# Fitting a minibinder to a DUF1579 protein

A phenylalanine sits on a loop of a DUF1579 domain-containing protein from *Mucilaginibacter*, where the helix and strands of a 63-residue minibinder met around its ring. The structures here are predictions, and every verdict on binding was computed from them rather than measured.

Target: MIIKKKPKPNPELKKLDKLVGIWNVSGEVCGQVSYSWMEGGFFLVQYVDLEGAKGLEFIGYDEEKGVLRSHYFDDDGKVLEYTYKINETDHIVSIDMPGIKGDFNGKYSNNGNTISGNWHWKQNGEELGYKAIFTKVHLS

Starting binder: MTLTLDVVVDTQKELNRAMTEFADRVAEEARKRGKNIKVEVQELRLKVEDGQIHAHVELTLKN

Modelled complex:
């Protein structure tokens, strides 16, 4: 039987399903982020609305490198690439570009409705970081 | 300035390559414009039709 092959997202993208929704961000940085699938499931789109930073991120799968990889665009003219490692307990986001290297090390709790962690990165020789808690918004 | 990704591709590999190339174009334009660039989404659409992926992303860069 020959059936027309419908393109399908890489199964690794399913690891991002737990992010879908709106999250309040608190700690050293405050605001909201939200995640939603583009139709078809090939990119998870993150909207960032934090104090001092607004941005847009497309999280996809790089089949050539075998990683979840994203492109981020912000209101300060930055264009960044991240990689994601997501499992039952960990939410790890990494950046390794010329002049910037670091990661966000996060842990899931509250049945996946809380992510607690911290960014730590080195930018042009300066050590930077912040702690953040992401709490998923639930309709009452 | 408005930058557009508008593609029809057969595979996720091709889609990822197209997005990477689009990000490179956005980065180049951001470098030309300097600091305090705002990114606004004008249109965001992706669908699978007739065995192909149709993607349209339209971003505006503003000072």
């Amino acid at each position: 039987m020959i059936i027309k092959k419908k393109p399908k997202p890489n199964p690794e993208l399913k690891k991002l399903d737990k992010l879908v929704g709106i999250w309040n961000v608190s700690g050293e940085v405050c605001g909201q982020v939200s995640y939603s699938w583009m139709e078809g499931g090939f990119f998870l789109v993150q909207y960032v609305d934090l104090e001092g930073a607004k941005g847009l991120e497309f999280i996809g799968y790089d089949e050539e490198k075998g990683v979840l990889r994203s492109h981020y665009f912000d209101d300060d003219g930055k264009v960044l690439e991240y990689t994601y490692k997501i499992n039952e307990t960990d939410h790890i986001v990494s950046i390794d570009m010329p002049g910037i290297k670091g990661d966000f090390n996060g842990k899931y709790s509250n049945n996946g409705n809380t992510i607690s962690g911290n960014w730590h990165w080195k930018q042009n020789g300066e050590e930077l970081g912040y702690k953040a808690i992401f709490t998923k918004v639930h309709l009452s | 300035m408005t930058l557009t990704l508008d593609v029809v591709v057969d595979t996720q590999k091709e889609l990822n390559r197209a997005m990477t190339e689009f990000a490179d174009r956005v980065a180049e334009e951001a470098r030309k414009r300097g600091k305090n660039i705002k990114v606004e989404v004008q249109e965001l659409r992706l669908k699978v039709e007739d065995g192909q992926i149709h993607a349209h992303v339209e971003l505006t860069l503003k000072n």

That ring is the target's F42. The site continues across F43, F58, H71 and F73 to an acidic loop around D76. Each design below added mutations to the best binder so far, called the template.

## 1. N36G and I37T

The N36G/I37T variant was predicted to be a far better binder than the start. In this binder loop, N36 had only grazed the target's D75 and D76, whereas G36 made a backbone hydrogen bond to D76. T37 kept its predecessor's backbone bond to D76 and added one to the target's G77. Glycine's flexibility may have helped the loops pair, though neither mutation was tested alone. Both entered the template.

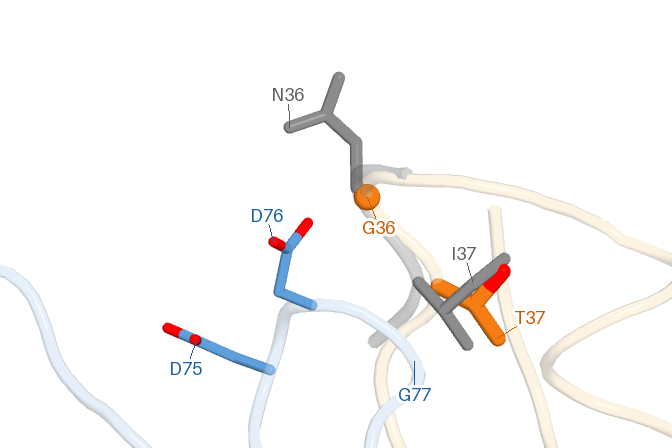
N36G and I37T beside target D75, D76 and G77, with old side chains gray, new ones orange and target residues blue. These views use one predicted model apiece and draw its polar contacts as dashes; some don't hold up in repeat predictions, and the text doesn't count them.

## 2. L44V and L46Q

Together, L44V and L46Q made the binder inferior to the template in the prediction. On the second strand, position 44 kept the target's F58 but traded V45 for M38, while position 46 kept M38 and F42 but lost E39. The binder's V39 also left target F73. A shorter side chain and a polar one probably covered this greasy surface less well.

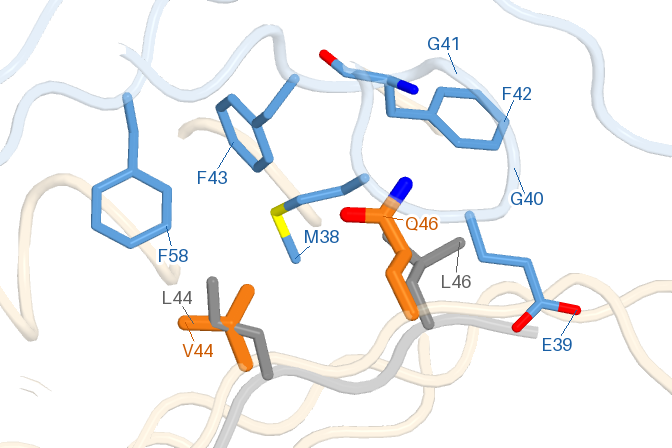
L44V and L46Q with target M38, E39, F42 and F58.

## 3. M19V

Once M19V was made, the modelled interaction was severely undermined. M19 had reached from the helix to the target's F43 and F58, and the variant could not be placed reliably. Valine may be too short for those rings, and it also suits helices less well.

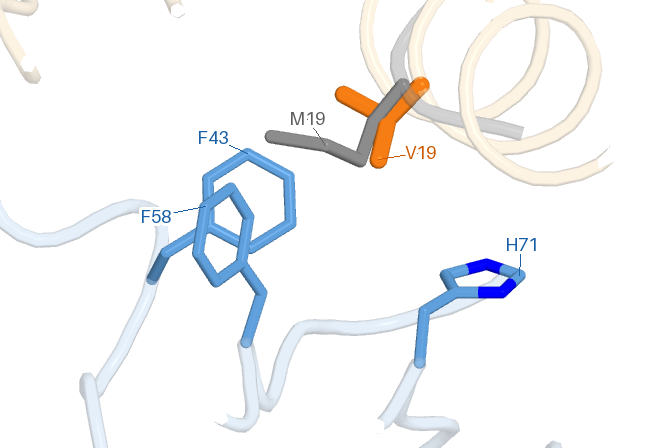
M19V with target F43, F58 and H71.

## 4. L46H

The L46H variant was computed to bind far worse than the template. Leucine had rested against the target's M38, E39 and F42, while histidine gave no dependable complex. A polar ring seems a poor match for this largely nonpolar patch.

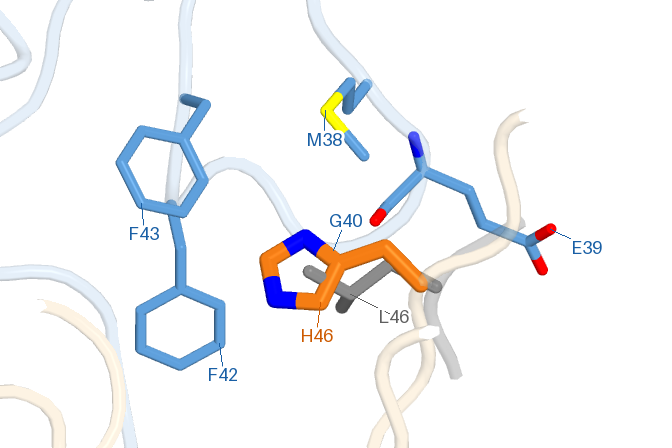
L46H with target M38, E39 and F42.

## 5. Q12N

Q12N left the binder far inferior in predicted binding. Early in the helix, Q12 had touched the target's F42 and hydrogen-bonded to its N10 backbone. The variant's placement was uncertain. Asparagine is one carbon shorter and perhaps could not make that bond in this template.

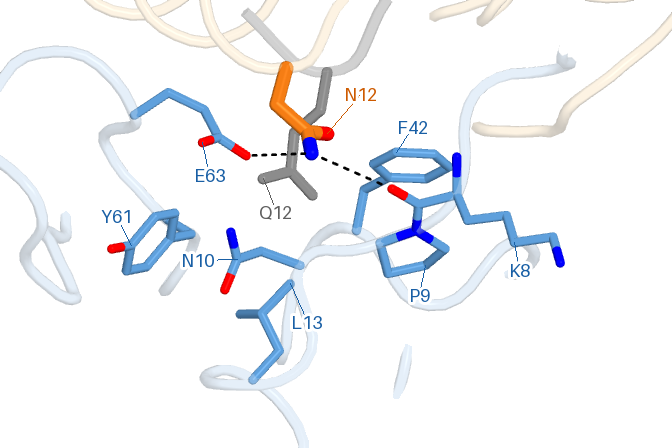
Q12N with target K8, N10 and F42.

## 6. D10L, L15F and V48I

With D10L, L15F and V48I, the computed interaction was greatly weakened. The loop residue D10 had skimmed the target's P7, helical L15 had met F42 and F43, and strand residue V48 had met P7 and F42. No convincing complex emerged. Crowding around F42 is plausible, but no single mutation can be blamed.

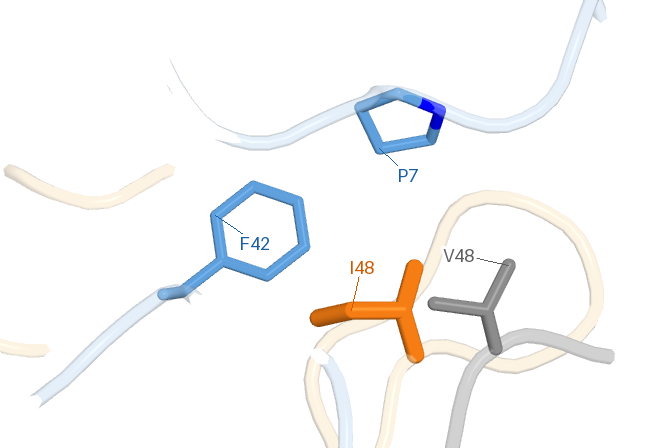
V48I with target P7 and F42.

## 7. I53L

The I53L variant was a far worse predicted binder than the template. On the third strand, I53 had leaned on the target's P7 and F42, and leucine left the binding mode unresolved. Since the two are isomers, shape or isoleucine's preference for strands probably mattered.

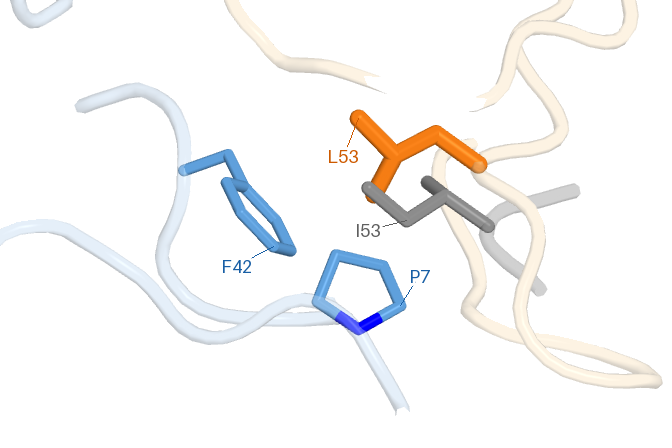
I53L with target P7 and F42.

## 8. L59A

L59A made the modelled binder much poorer. L59, also on the third strand, had touched the target's F73, and the alanine variant found no reliable fit. Trimming to a methyl group likely removed packing against the target or within the binder.

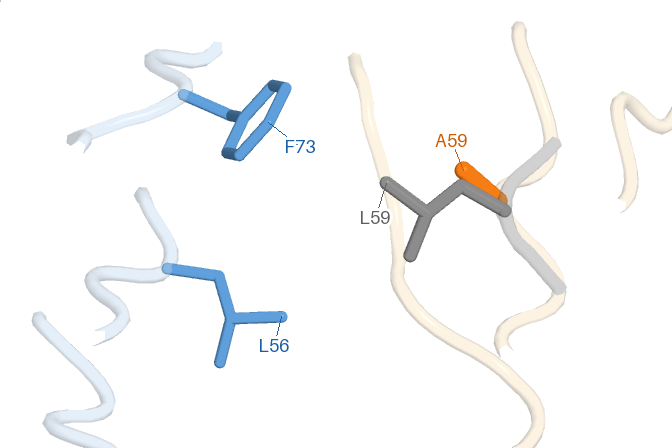
L59A with target L56 and F73.

## 9. N16S and T20R

After N16S and T20R, the predicted interaction suffered badly. From the helix, N16 had contacted the target's D62, and T20 had hydrogen-bonded to R69 and H71. The variant had no trustworthy placement. Serine may have fallen short, or arginine may have been repelled by the target's R69.

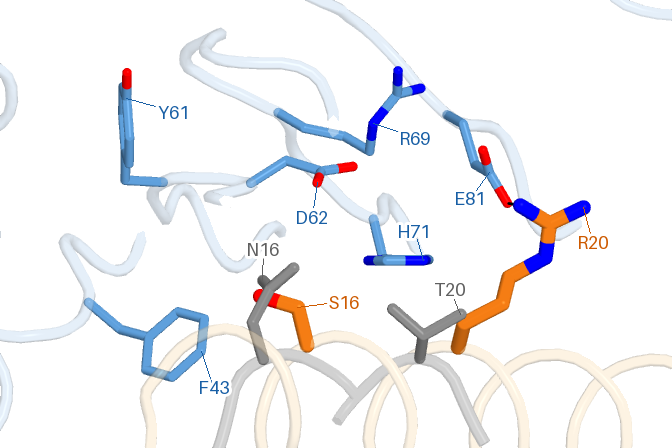
N16S and T20R with target D62, R69 and H71.

## 10. A30Q

The A30Q variant was expected to bind far worse. This helix position still touched the target's G77, but binder G36 lost its bond to target D76, and binder L59 left target F73. The longer side chain may have nudged the surfaces apart.

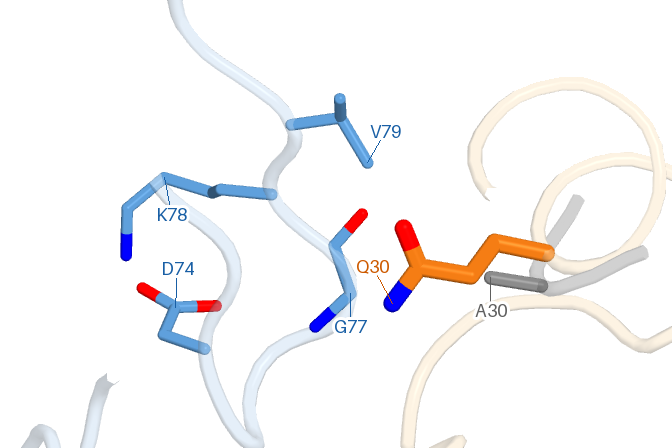
A30Q with target D74, G77 and V79.

## 11. K35S

In computed binding, K35S put the design far below the template. The loop lysine had lain against the target's D76, which serine hardly reached. Losing both length and positive charge beside an acidic loop could explain the drop.

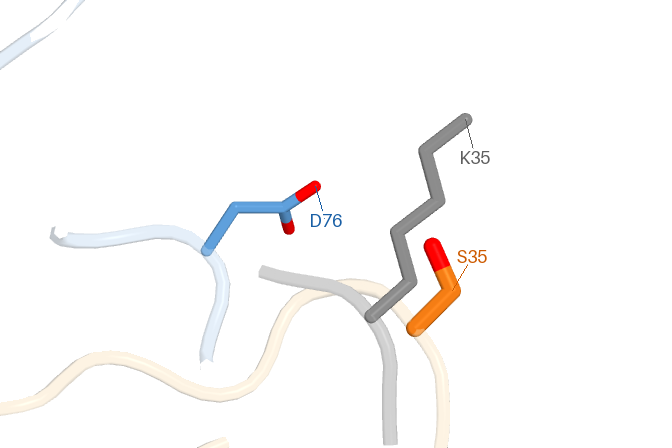
K35S with target D76.

## 12. K35H and I53M

Making K35H and I53M sharply undermined the modelled interaction. K35 had met the target's D76, and I53 its P7 and F42, at opposite ends of the site. With no credible complex for the variant, the contacts could not show which change was responsible.

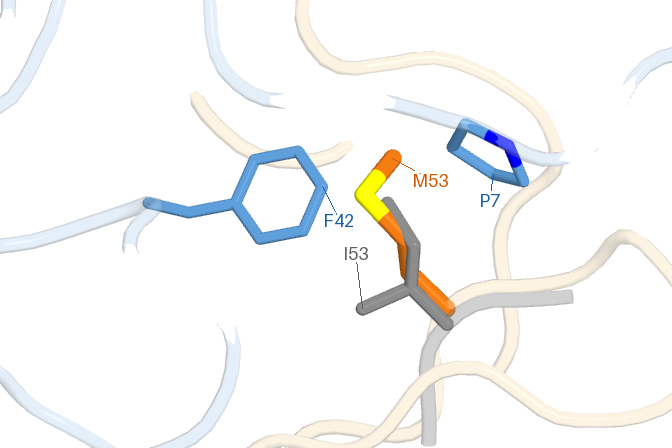
I53M with target P7 and F42.

## 13. K13R and V26L

The K13R/V26L variant came out as a far worse predicted binder. On the helix, K13 had formed a salt bridge with the target's E64, and V26 had touched F73. Both swaps preserved chemistry while adding bulk, yet the binder could not be positioned with confidence. The cause remained unclear.

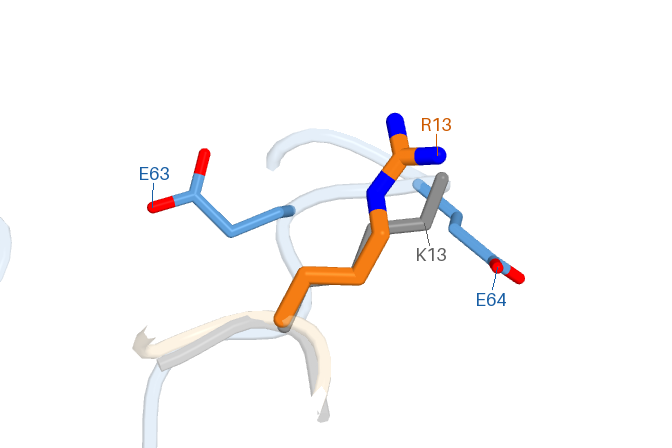
K13R with target E63 and E64.

## 14. G51D

G51D made the binder superior to the template in predicted binding. The loop glycine had only brushed the target's K4, K5 and P7, while aspartate settled against K6. A negative charge plausibly suits this run of lysines, although no salt bridge appeared. G51D was carried forward.

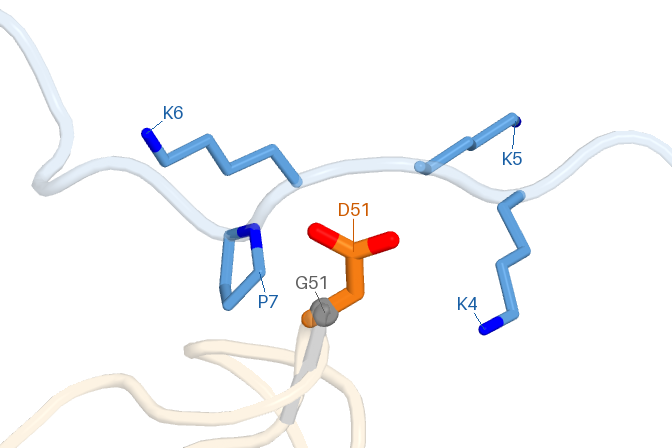
G51D with target K4, K5, K6 and P7.

## 15. K13R, N16M and L46H

Once K13R, N16M and L46H were made, the computed interaction was much weaker. R13 turned a contact with the target's E64 into a salt bridge, M16 extended from D62 to G60 and Y61, and H46 traded F43 for E39. Elsewhere, binder M19 gained target H71, but T37 lost its bond to target D76, and V39 left target F73. L46H is the natural suspect, having fared badly alone.

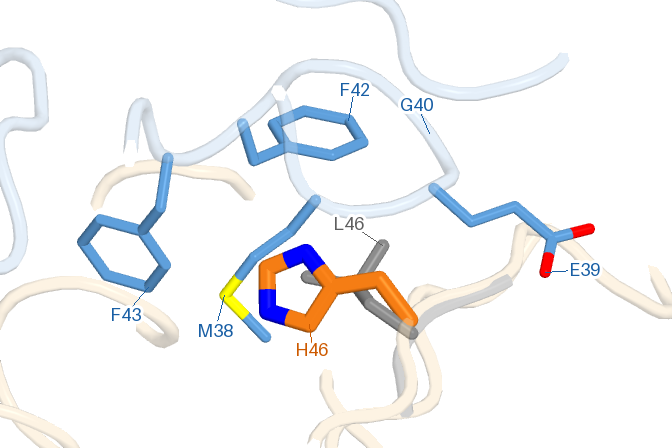
L46H with target M38, E39, F42 and F43.

## 16. Q12H and G36K

The Q12H/G36K variant was modelled as a far worse binder. Q12 had touched the target's P9 and F42 and bonded to the backbones of N10 and Y61, while G36 had bonded to D76. No clear arrangement emerged for the variant. Either altered hydrogen bonding or a stiffer loop could be responsible.

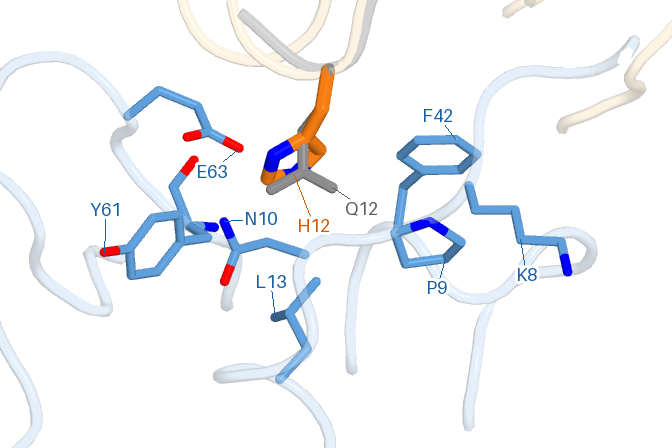
Q12H with target P9, N10, F42 and Y61.

## 17. N16F

N16F made the binder far superior in the prediction. Where asparagine had touched only the target's D62, phenylalanine also reached F43, G60, Y61, R69 and H71. The binder's Q12 and K13 gained contacts with target E63, and its K38 with target D75, although T20 lost its bond to target R69. The broad ring probably filled space that asparagine had left open. N16F joined the template.

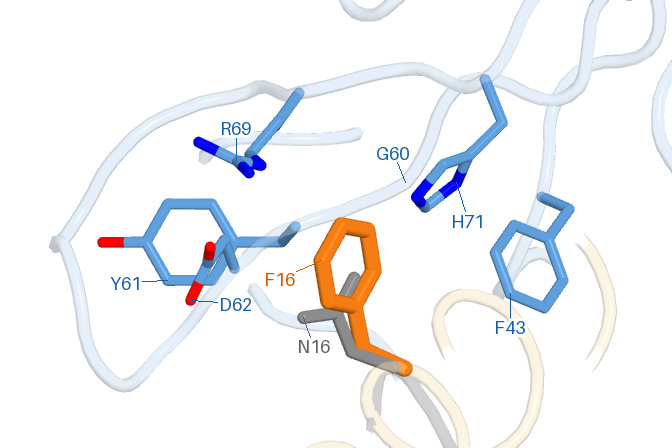
N16F with target F43, G60, Y61, D62, R69 and H71.

## 18. T4I, Q12N and A23L

With T4I, Q12N and A23L, the predicted interaction was strengthened. Position 4, on the first strand, had no lasting target contact before or after. N12 bonded to the target's K8 backbone instead of N10, keeping F42 and E63. L23 added target F58 to alanine's H71 and F73. Along the helix, D24 and R31 gained hydrogen bonds to target H71 and V79 respectively, while T20 left H71 and A30 left G77.

Leucine's greater reach is a tempting explanation, but it was not isolated. Q12N, harmful alone in an earlier template, was either tolerated or outweighed here. All three mutations were kept.

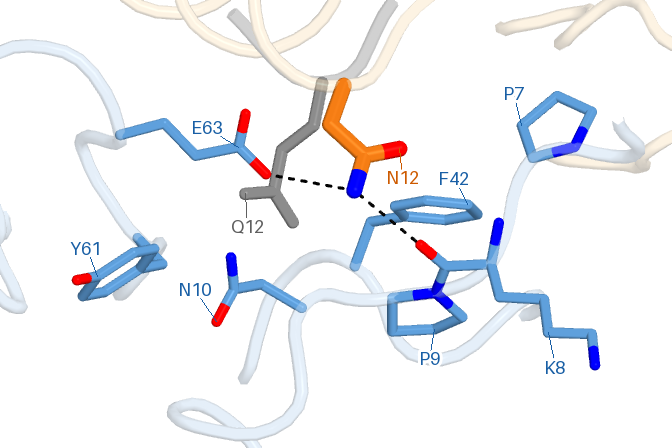
Q12N with target K8, N10, F42 and E63.

## 19. K35H

The K35H variant was predicted to be about as good a binder as the template. Lysine by now only skirted the target's D76, whereas histidine lay against it and formed a hydrogen bond. The closer contact brought no clear gain, so the template stayed. This tolerance hints that I53M was the problem in design 12, though the templates differed.

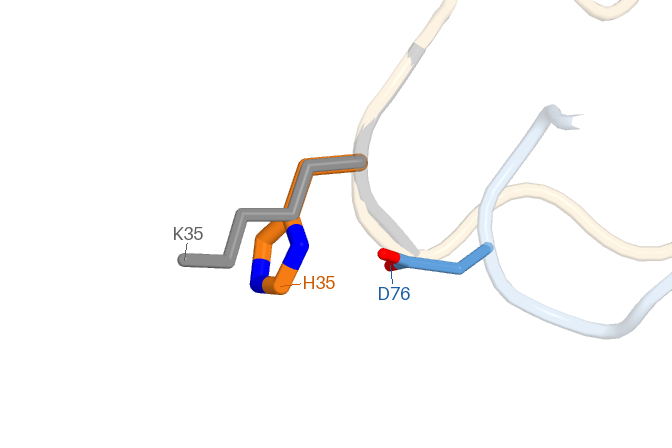
K35H with target D76.

## The best design

Design 18 ranked highest, with far better predicted binding than the start and a confidently modelled interface. It carried T4I, Q12N, N16F, A23L, N36G, I37T and G51D.

Final binder: MTLILDVVVDTNKELFRAMTEFLDRVAEEARKRGKGTKVEVQELRLKVEDDQIHAHVELTLKN

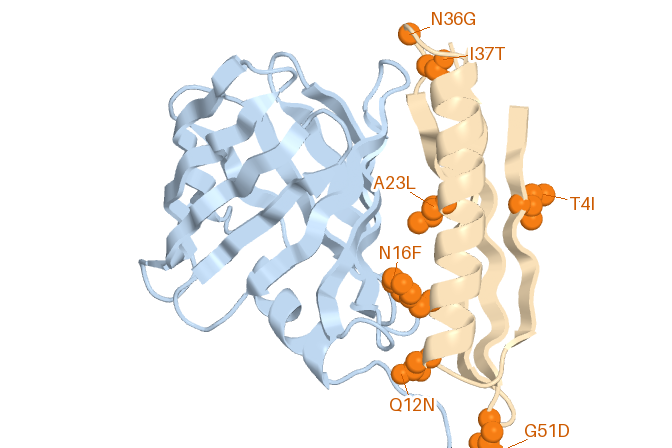
The final complex, with the target pale blue, the binder pale orange and side chains that differ from the start as orange spheres.

## What this target wants

The predictions favor a hydrophobic binder face over the target's aromatic residues. On the helix, that means L15 against target F42 and F43, a long M19 against F43 and F58, and above all phenylalanine at 16, the clearest single gain, beside G60, Y61, D62 and R69. Leucine fits at 23, though its own contribution is unknown. On the strands, L46, V48 and I53 surround target F42, while L44 and L59 cover target F58.

At the edges, the predictions favor polar partners: the binder's G36 and T37 for backbone bonds to target D76 and G77, aspartate at 51 near the target's N-terminal lysines, and lysine or perhaps histidine at 35. Binder position 12 suits a hydrogen-bonding amide, with the shorter asparagine acceptable only in some contexts.

The binder changes to avoid are shrinking 19 or 59, putting a polar residue at 46, placing glutamine at 30 or serine at 35, and reshaping I53, where even an isomer was predicted to bind far worse.